Side-chain swaps in a nanobody against a DUF4382 domain

The target was a DUF4382 domain-containing protein from Roseivirga, possibly one domain of it: MKKLILSTFALLLVLSCSDEPAPFEAYPQTHDIRFTIEASDKRGSEIDLDIEGDNLDISWRSSSNDNLPLDISYPNTTVAYLTIATINYRDLSEVQVGVPFEPYTIKMTIRVDDEIVESKEVTISESGQVDFVNYSFQ

The starting binder was a nanobody (VHH): QVQLVETGGGLVQPGGSLKLSCAASGSIDNFQVVGWYRQAPGKQRELVATMMRFGSIHSEDSVKGRFTISRDNAKNTVYLQMNSLKPEDTAVYYCNARDRRSSSDEYWGQGTQVTVSS

The site lay mainly on target strands. It combined acidic residues (Glu46, Asp48, Asp50, Glu52) with Arg61, Asn88 and Arg90, and a stretch from Glu126 to Asn134 that included the hydrophobic Val130 and Phe132. The binder met it with all three CDR loops and framework Leu47. Residues are numbered sequentially along each chain, not by an antibody scheme. Every structure and binding outcome here was predicted by computation, not measured.

Each mutant was made from, and compared with, the best design so far, called the parent.

1. Q32H with S102P ranked far worse. In the parent, CDR1 Gln32 lay against target Asn88 and Phe132, while CDR3 Ser102 only grazed Phe132 and Asn134. The mutant could not be placed reliably, so the effects of the histidine ring and the backbone-restricting proline could not be separated.

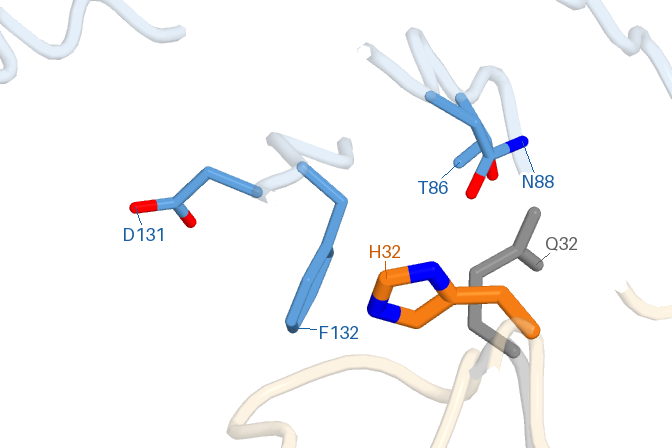
Q32H near target Asn88 and Phe132, with the old side chain in gray, the new one in orange and target residues in blue. The close-ups each come from a single predicted structure, whose polar contacts are dashed; only those that persist from model to model count as bonds in the text.

2. S56N weakened the modelled interaction. Ser56, in CDR2, hydrogen-bonded to target Glu46 and Arg90. Asparagine kept the bond to Glu46 and a backbone bond to Arg90, but lost the side-chain bond to Arg90. The longer amide probably fitted this polar spot less well than a short hydroxyl.

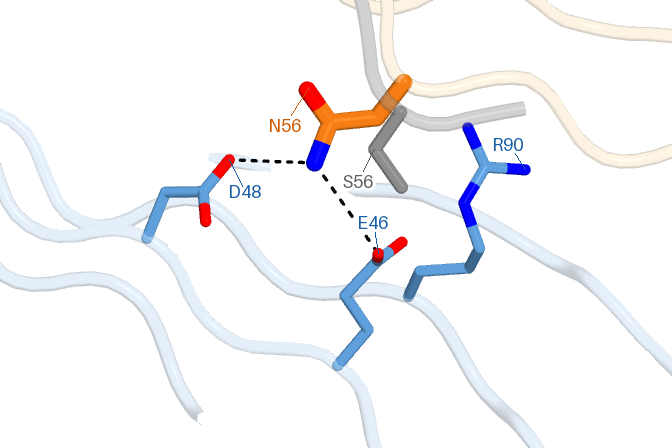
S56N beside target Glu46, Asp48 and Arg90.

3. With Q32N and R98V, the ranking fell sharply. Arg98, in CDR3, had made a salt bridge with target Asp131, bonded to the Val130 backbone and rested on Phe132. Valine could supply neither polar contact, and asparagine shortened binder position 32. No dependable pose emerged, and either swap could have been responsible.

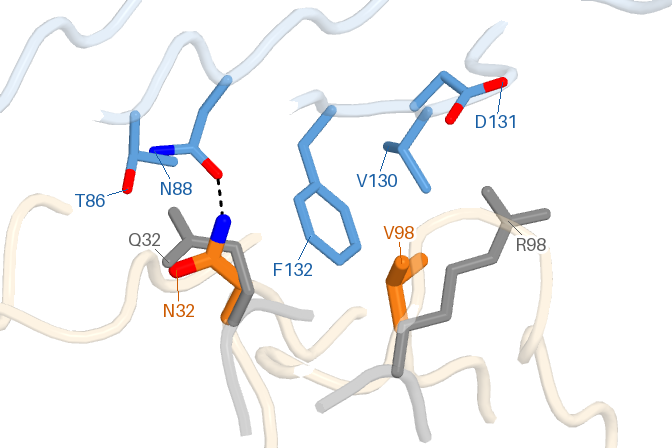
Q32N and R98V with target Asn88, Val130, Asp131 and Phe132.

4. H58L plus R100Y ranked far below the parent. Binder His58 had leaned on target Arg90 and Gly128, and binder Arg100 had paired with the negative charge of Glu52. The swaps removed both a polar ring and a positive charge, and the mutant's position on the target became uncertain.

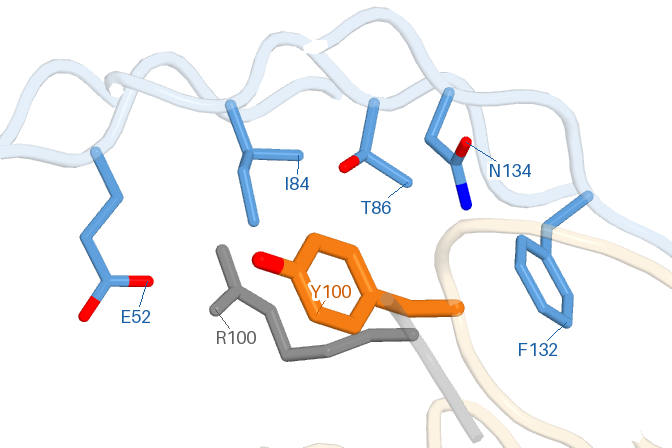
R100Y, laid onto the parent's pose, near target Glu52, Ile84 and Asn134.

5. Q32F and H58F together made the modelled interaction much weaker, with no trustworthy pose. Both put hydrophobic rings beside partly polar target surface, at Asn88 and Arg90 respectively. That mismatch was a plausible cause, though neither swap was tested alone.

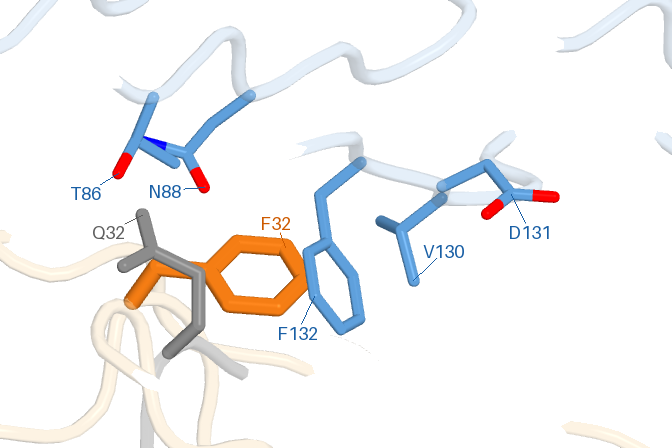
Q32F among target Thr86, Asn88, Val130 and Phe132.

6. H58L alone ranked far worse and left the binding geometry unresolved. This swap was thus enough to produce a large drop like that of mutant 4. Histidine's flat, polar ring probably suited target Arg90 and Gly128 in a way that branched, nonpolar leucine could not.

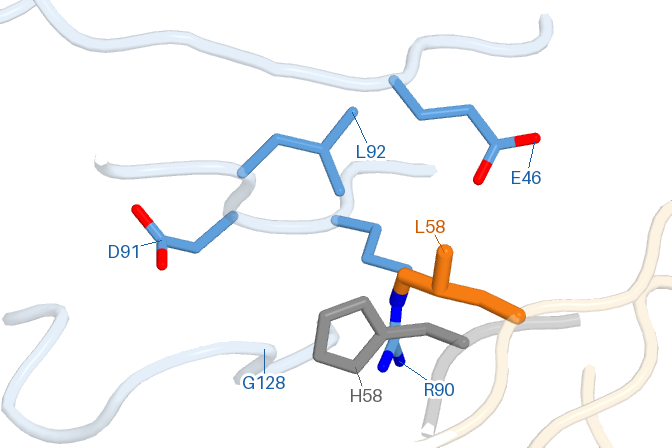
H58L next to target Arg90 and Gly128.

7. F54Y with S103T ranked better. Phe54, in CDR2, had rested on target Asp50 and Arg61. Tyrosine lay against Asp48, Arg61 and Asn88 and added a hydrogen bond to Glu46. Binder position 103 hardly reached the target before or after, so tyrosine was the likelier contributor, although it was not isolated. Both swaps passed into the new parent.

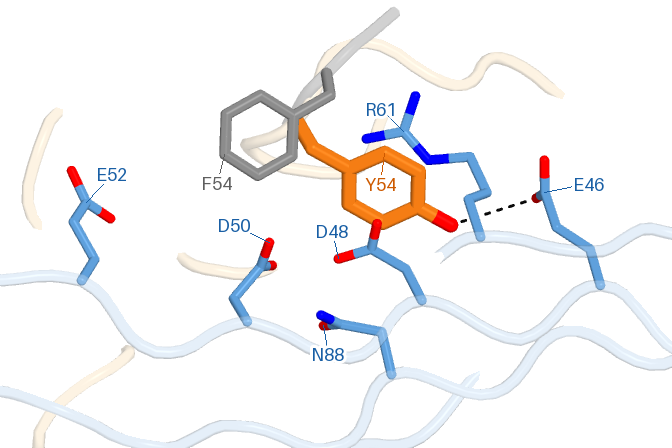
F54Y with target Glu46, Asp48, Asp50, Arg61 and Asn88.

8. Y54V ranked worse than this new parent. Valine only brushed target Asp48, Asp50 and Arg61, giving up tyrosine's packing and its bond to Glu46. It was apparently too short to cover the patch.

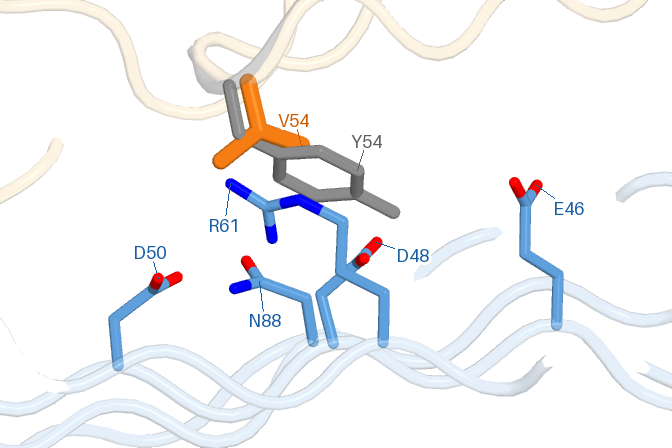
Y54V facing target Glu46, Asp48, Asp50 and Arg61.

9. After Q32H and R101S, the modelled interaction got much weaker. In this parent, binder Gln32 hydrogen-bonded to target Asn88 and touched Phe132, while binder Arg101 lay on Ile84. The mutant had no reliable placement. Every mutant altering Gln32 had fared badly, but each also carried a second swap.

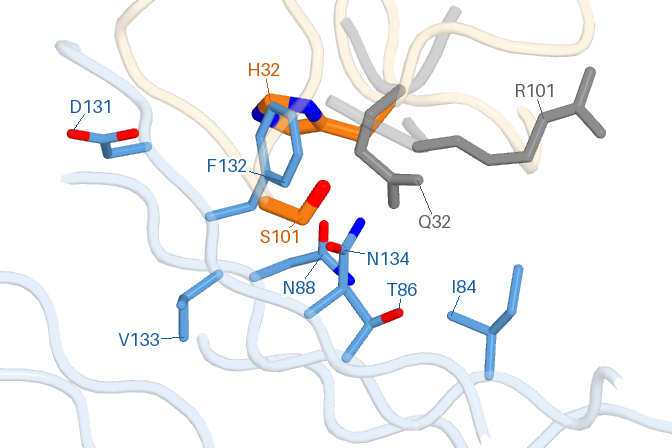
Q32H and R101S, laid onto the parent's pose, with target Ile84, Asn88 and Phe132.

10. Y54W combined with R100G ranked far worse. Tryptophan reproduced tyrosine's contacts, including the bond to target Glu46. Glycine kept the backbone bond to target Asn134 but lost the salt bridge with Glu52. That loss, perhaps with a more flexible CDR3, was the likelier explanation, though a cost from tryptophan could not be excluded.

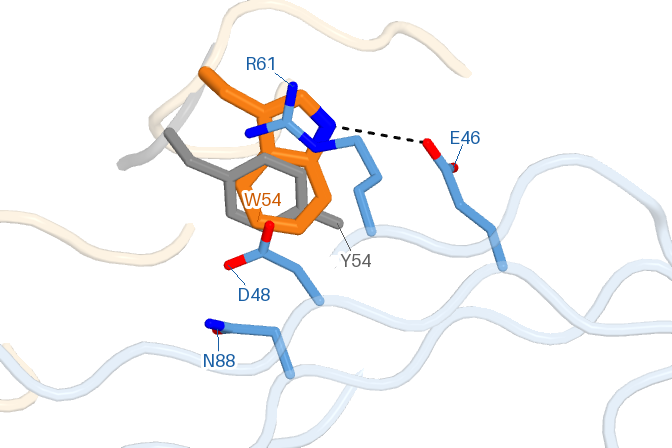
Y54W beside target Glu46, Asp48, Arg61 and Asn88.

11. R98W lowered the ranking. Tryptophan still met target Phe132, but the salt bridge with Asp131 and the bond to the Val130 backbone disappeared. Binder Gln32 also lost its hydrogen bond to Asn88, and binder Val33 its contact with Phe132, suggesting that the bulky ring disturbed its neighbours.

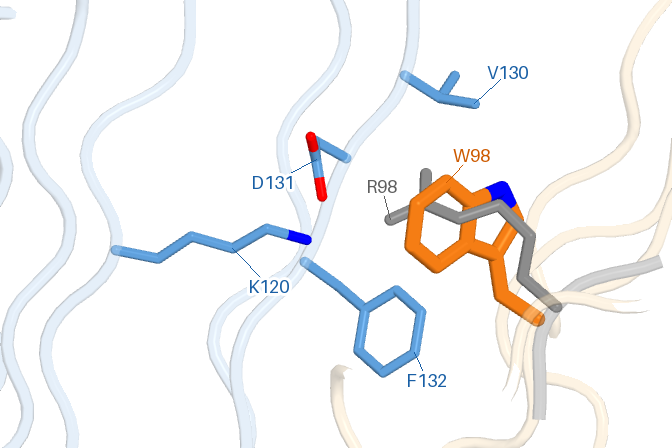
R98W near target Lys120, Val130, Asp131 and Phe132.

12. S56D and I57A gave a weaker modelled interaction. Aspartate lost serine's bonds to target Glu46 and Arg90, plausibly because Glu46 repelled its negative charge. Binder Tyr54 also traded its bond to Glu46 for one to target Glu52. Binder Ile57 had scarcely touched the target, but its replacement could have affected the loop.

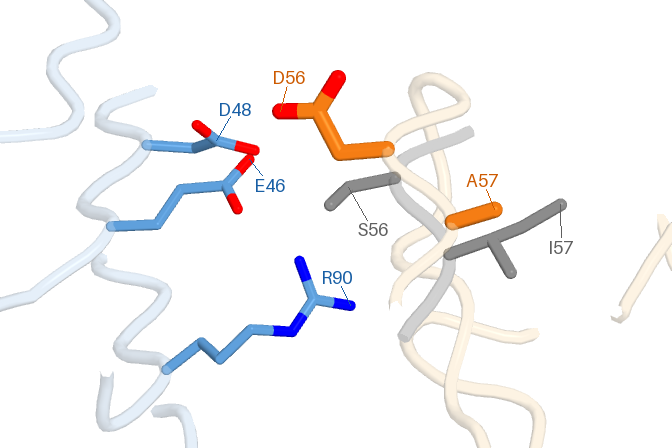
S56D and I57A with target Glu46, Asp48 and Arg90.

13. Y54L ranked far worse. Leucine made only glancing contact with target Asp48 and Arg61 and could not bond to Glu46. A new salt bridge from binder Arg53 to target Asp50 did not compensate. As with valine, an aliphatic side chain seemed a poor substitute for an aromatic ring, although the contacts did not explain why leucine cost more.

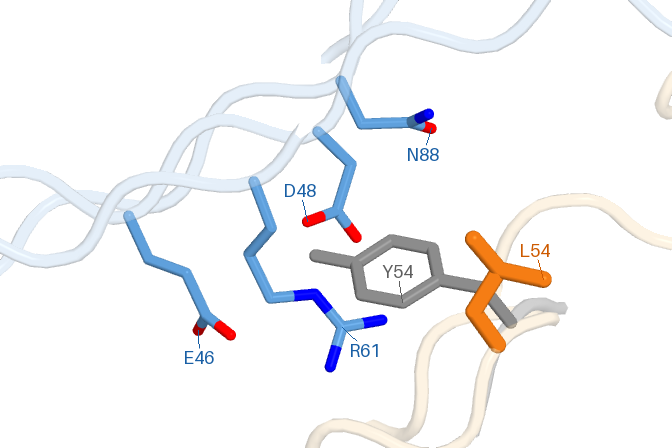
Y54L among target Glu46, Asp48, Arg61 and Asn88.

14. S56N, now on the parent carrying Tyr54 and Thr103, greatly weakened the modelled interaction. Serine had bonded to target Glu46 and, through the backbone, to Arg90. Unlike mutant 2, this one had no convincing pose. With binder Tyr54 also reaching Glu46, there may have been less room for an amide.

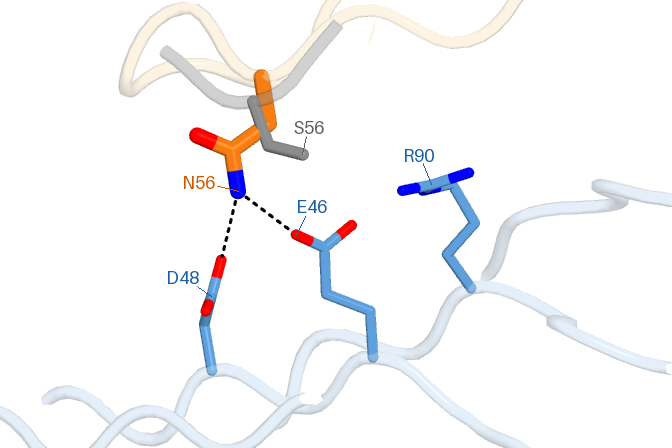
S56N near target Glu46, Asp48 and Arg90.

15. R98P ranked better. Proline kept the contact with target Phe132 while giving up arginine's links to Asp131 and Val130. The pose shifted: binder Val33 gained target Asn88, binder Leu47 reached Gln129, and binder Thr50 bonded to the Gly128 backbone, while binder Tyr54 lost Glu46 and Asn88. Removing a positive charge near target Lys120 may have helped, but tryptophan had done that too, so proline's compact, rigid ring probably mattered. This mutant became the parent.

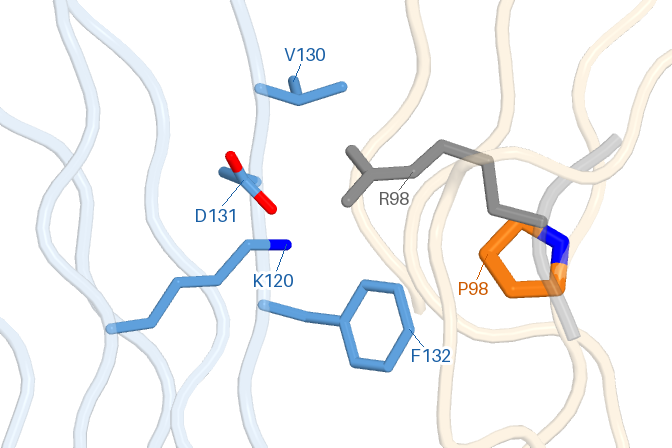
R98P with target Lys120, Val130, Asp131 and Phe132.

16. S56G sent the ranking far down, and the binder could no longer be positioned with confidence. Glycine removed the hydroxyl that bonded to target Glu46 and may also have loosened CDR2. Shrinking this side chain was no more helpful than enlarging it.

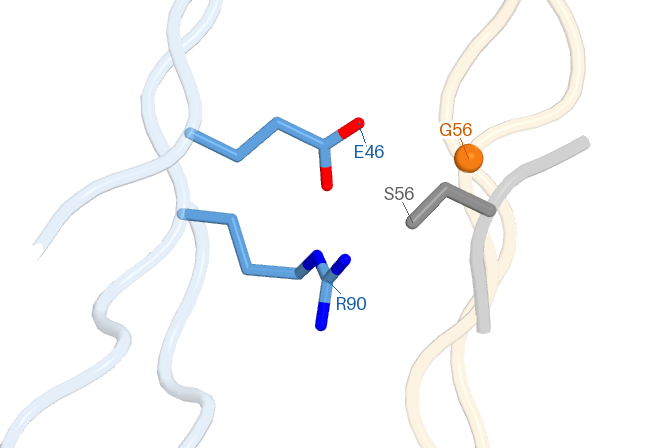
S56G beside target Glu46 and Arg90.

17. With V33S, the modelled interaction became much weaker. Val33, in CDR1, had nestled against target Asn88, Val130 and Phe132, whereas serine merely skimmed Val130. The binder's recently gained contacts with Gly128 and Gln129 vanished too. A small polar group probably left this largely hydrophobic patch poorly filled.

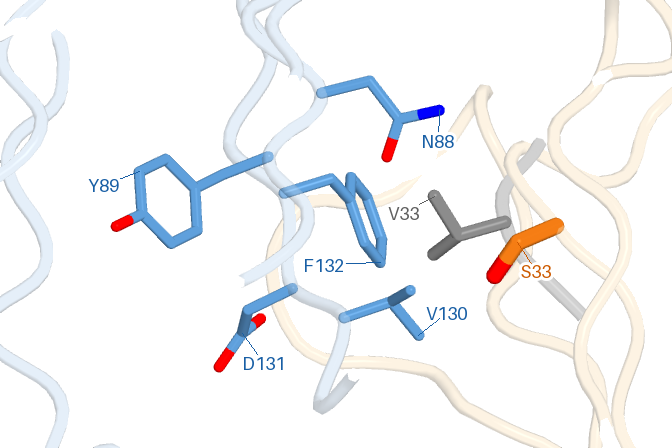
V33S facing target Asn88, Val130 and Phe132.

18. V33W together with T50I ranked far worse, with no credible pose. Tryptophan may have overfilled valine's place against target Asn88, Val130 and Phe132. Isoleucine lacked the hydroxyl through which binder Thr50 had bonded to the Gly128 backbone. Either swap could have caused the drop.

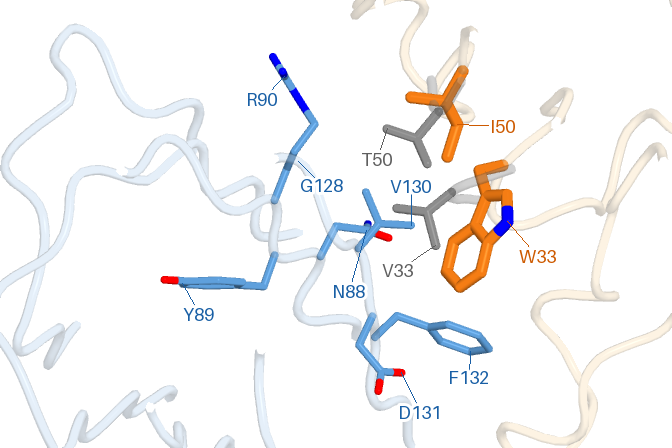
V33W and T50I with target Asn88, Gly128, Val130 and Phe132.

The best design was mutant 15, carrying F54Y, R98P and S103T. It ranked far better than the start and had a confidently predicted interface. Its sequence was: QVQLVETGGGLVQPGGSLKLSCAASGSIDNFQVVGWYRQAPGKQRELVATMMRYGSIHSEDSVKGRFTISRDNAKNTVYLQMNSLKPEDTAVYYCNAPDRRSTSDEYWGQGTQVTVSS

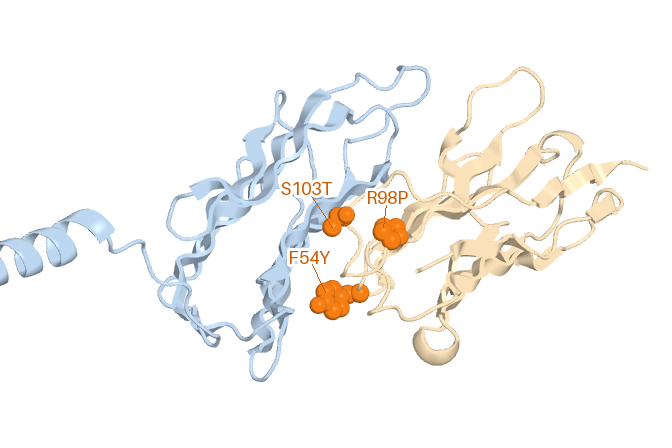
The whole final complex, with the target in pale blue, the binder in pale orange and the side chains that differ from the start as orange spheres.

The predictions favored a binder whose CDR2 matched the target's charged strands. Position 54 preferred an aromatic ring to valine or leucine, and the final tyrosine lay across target Asp48, Asp50 and Arg61, bonding to Asp50. Position 56 favored serine's small hydroxyl beside target Glu46, and position 58 histidine against Arg90, Ser127 and Gly128. Binder Met52 packed broadly and Arg53 paired with target Asp50 and Glu52, though neither was varied.

Around target Val130 and Phe132, the predictions favored compact nonpolar residues, namely binder Val33 and Pro98, and the salt bridge to Asp131 was dispensable. They also supported keeping binder Gln32 for target Asn88, Thr50 for the Gly128 backbone and Arg100 for Glu52, although that evidence came only from double swaps. The clearest things to avoid were aliphatic side chains at binder positions 54 and 58, asparagine or glycine at 56, serine at 33 and tryptophan at 98.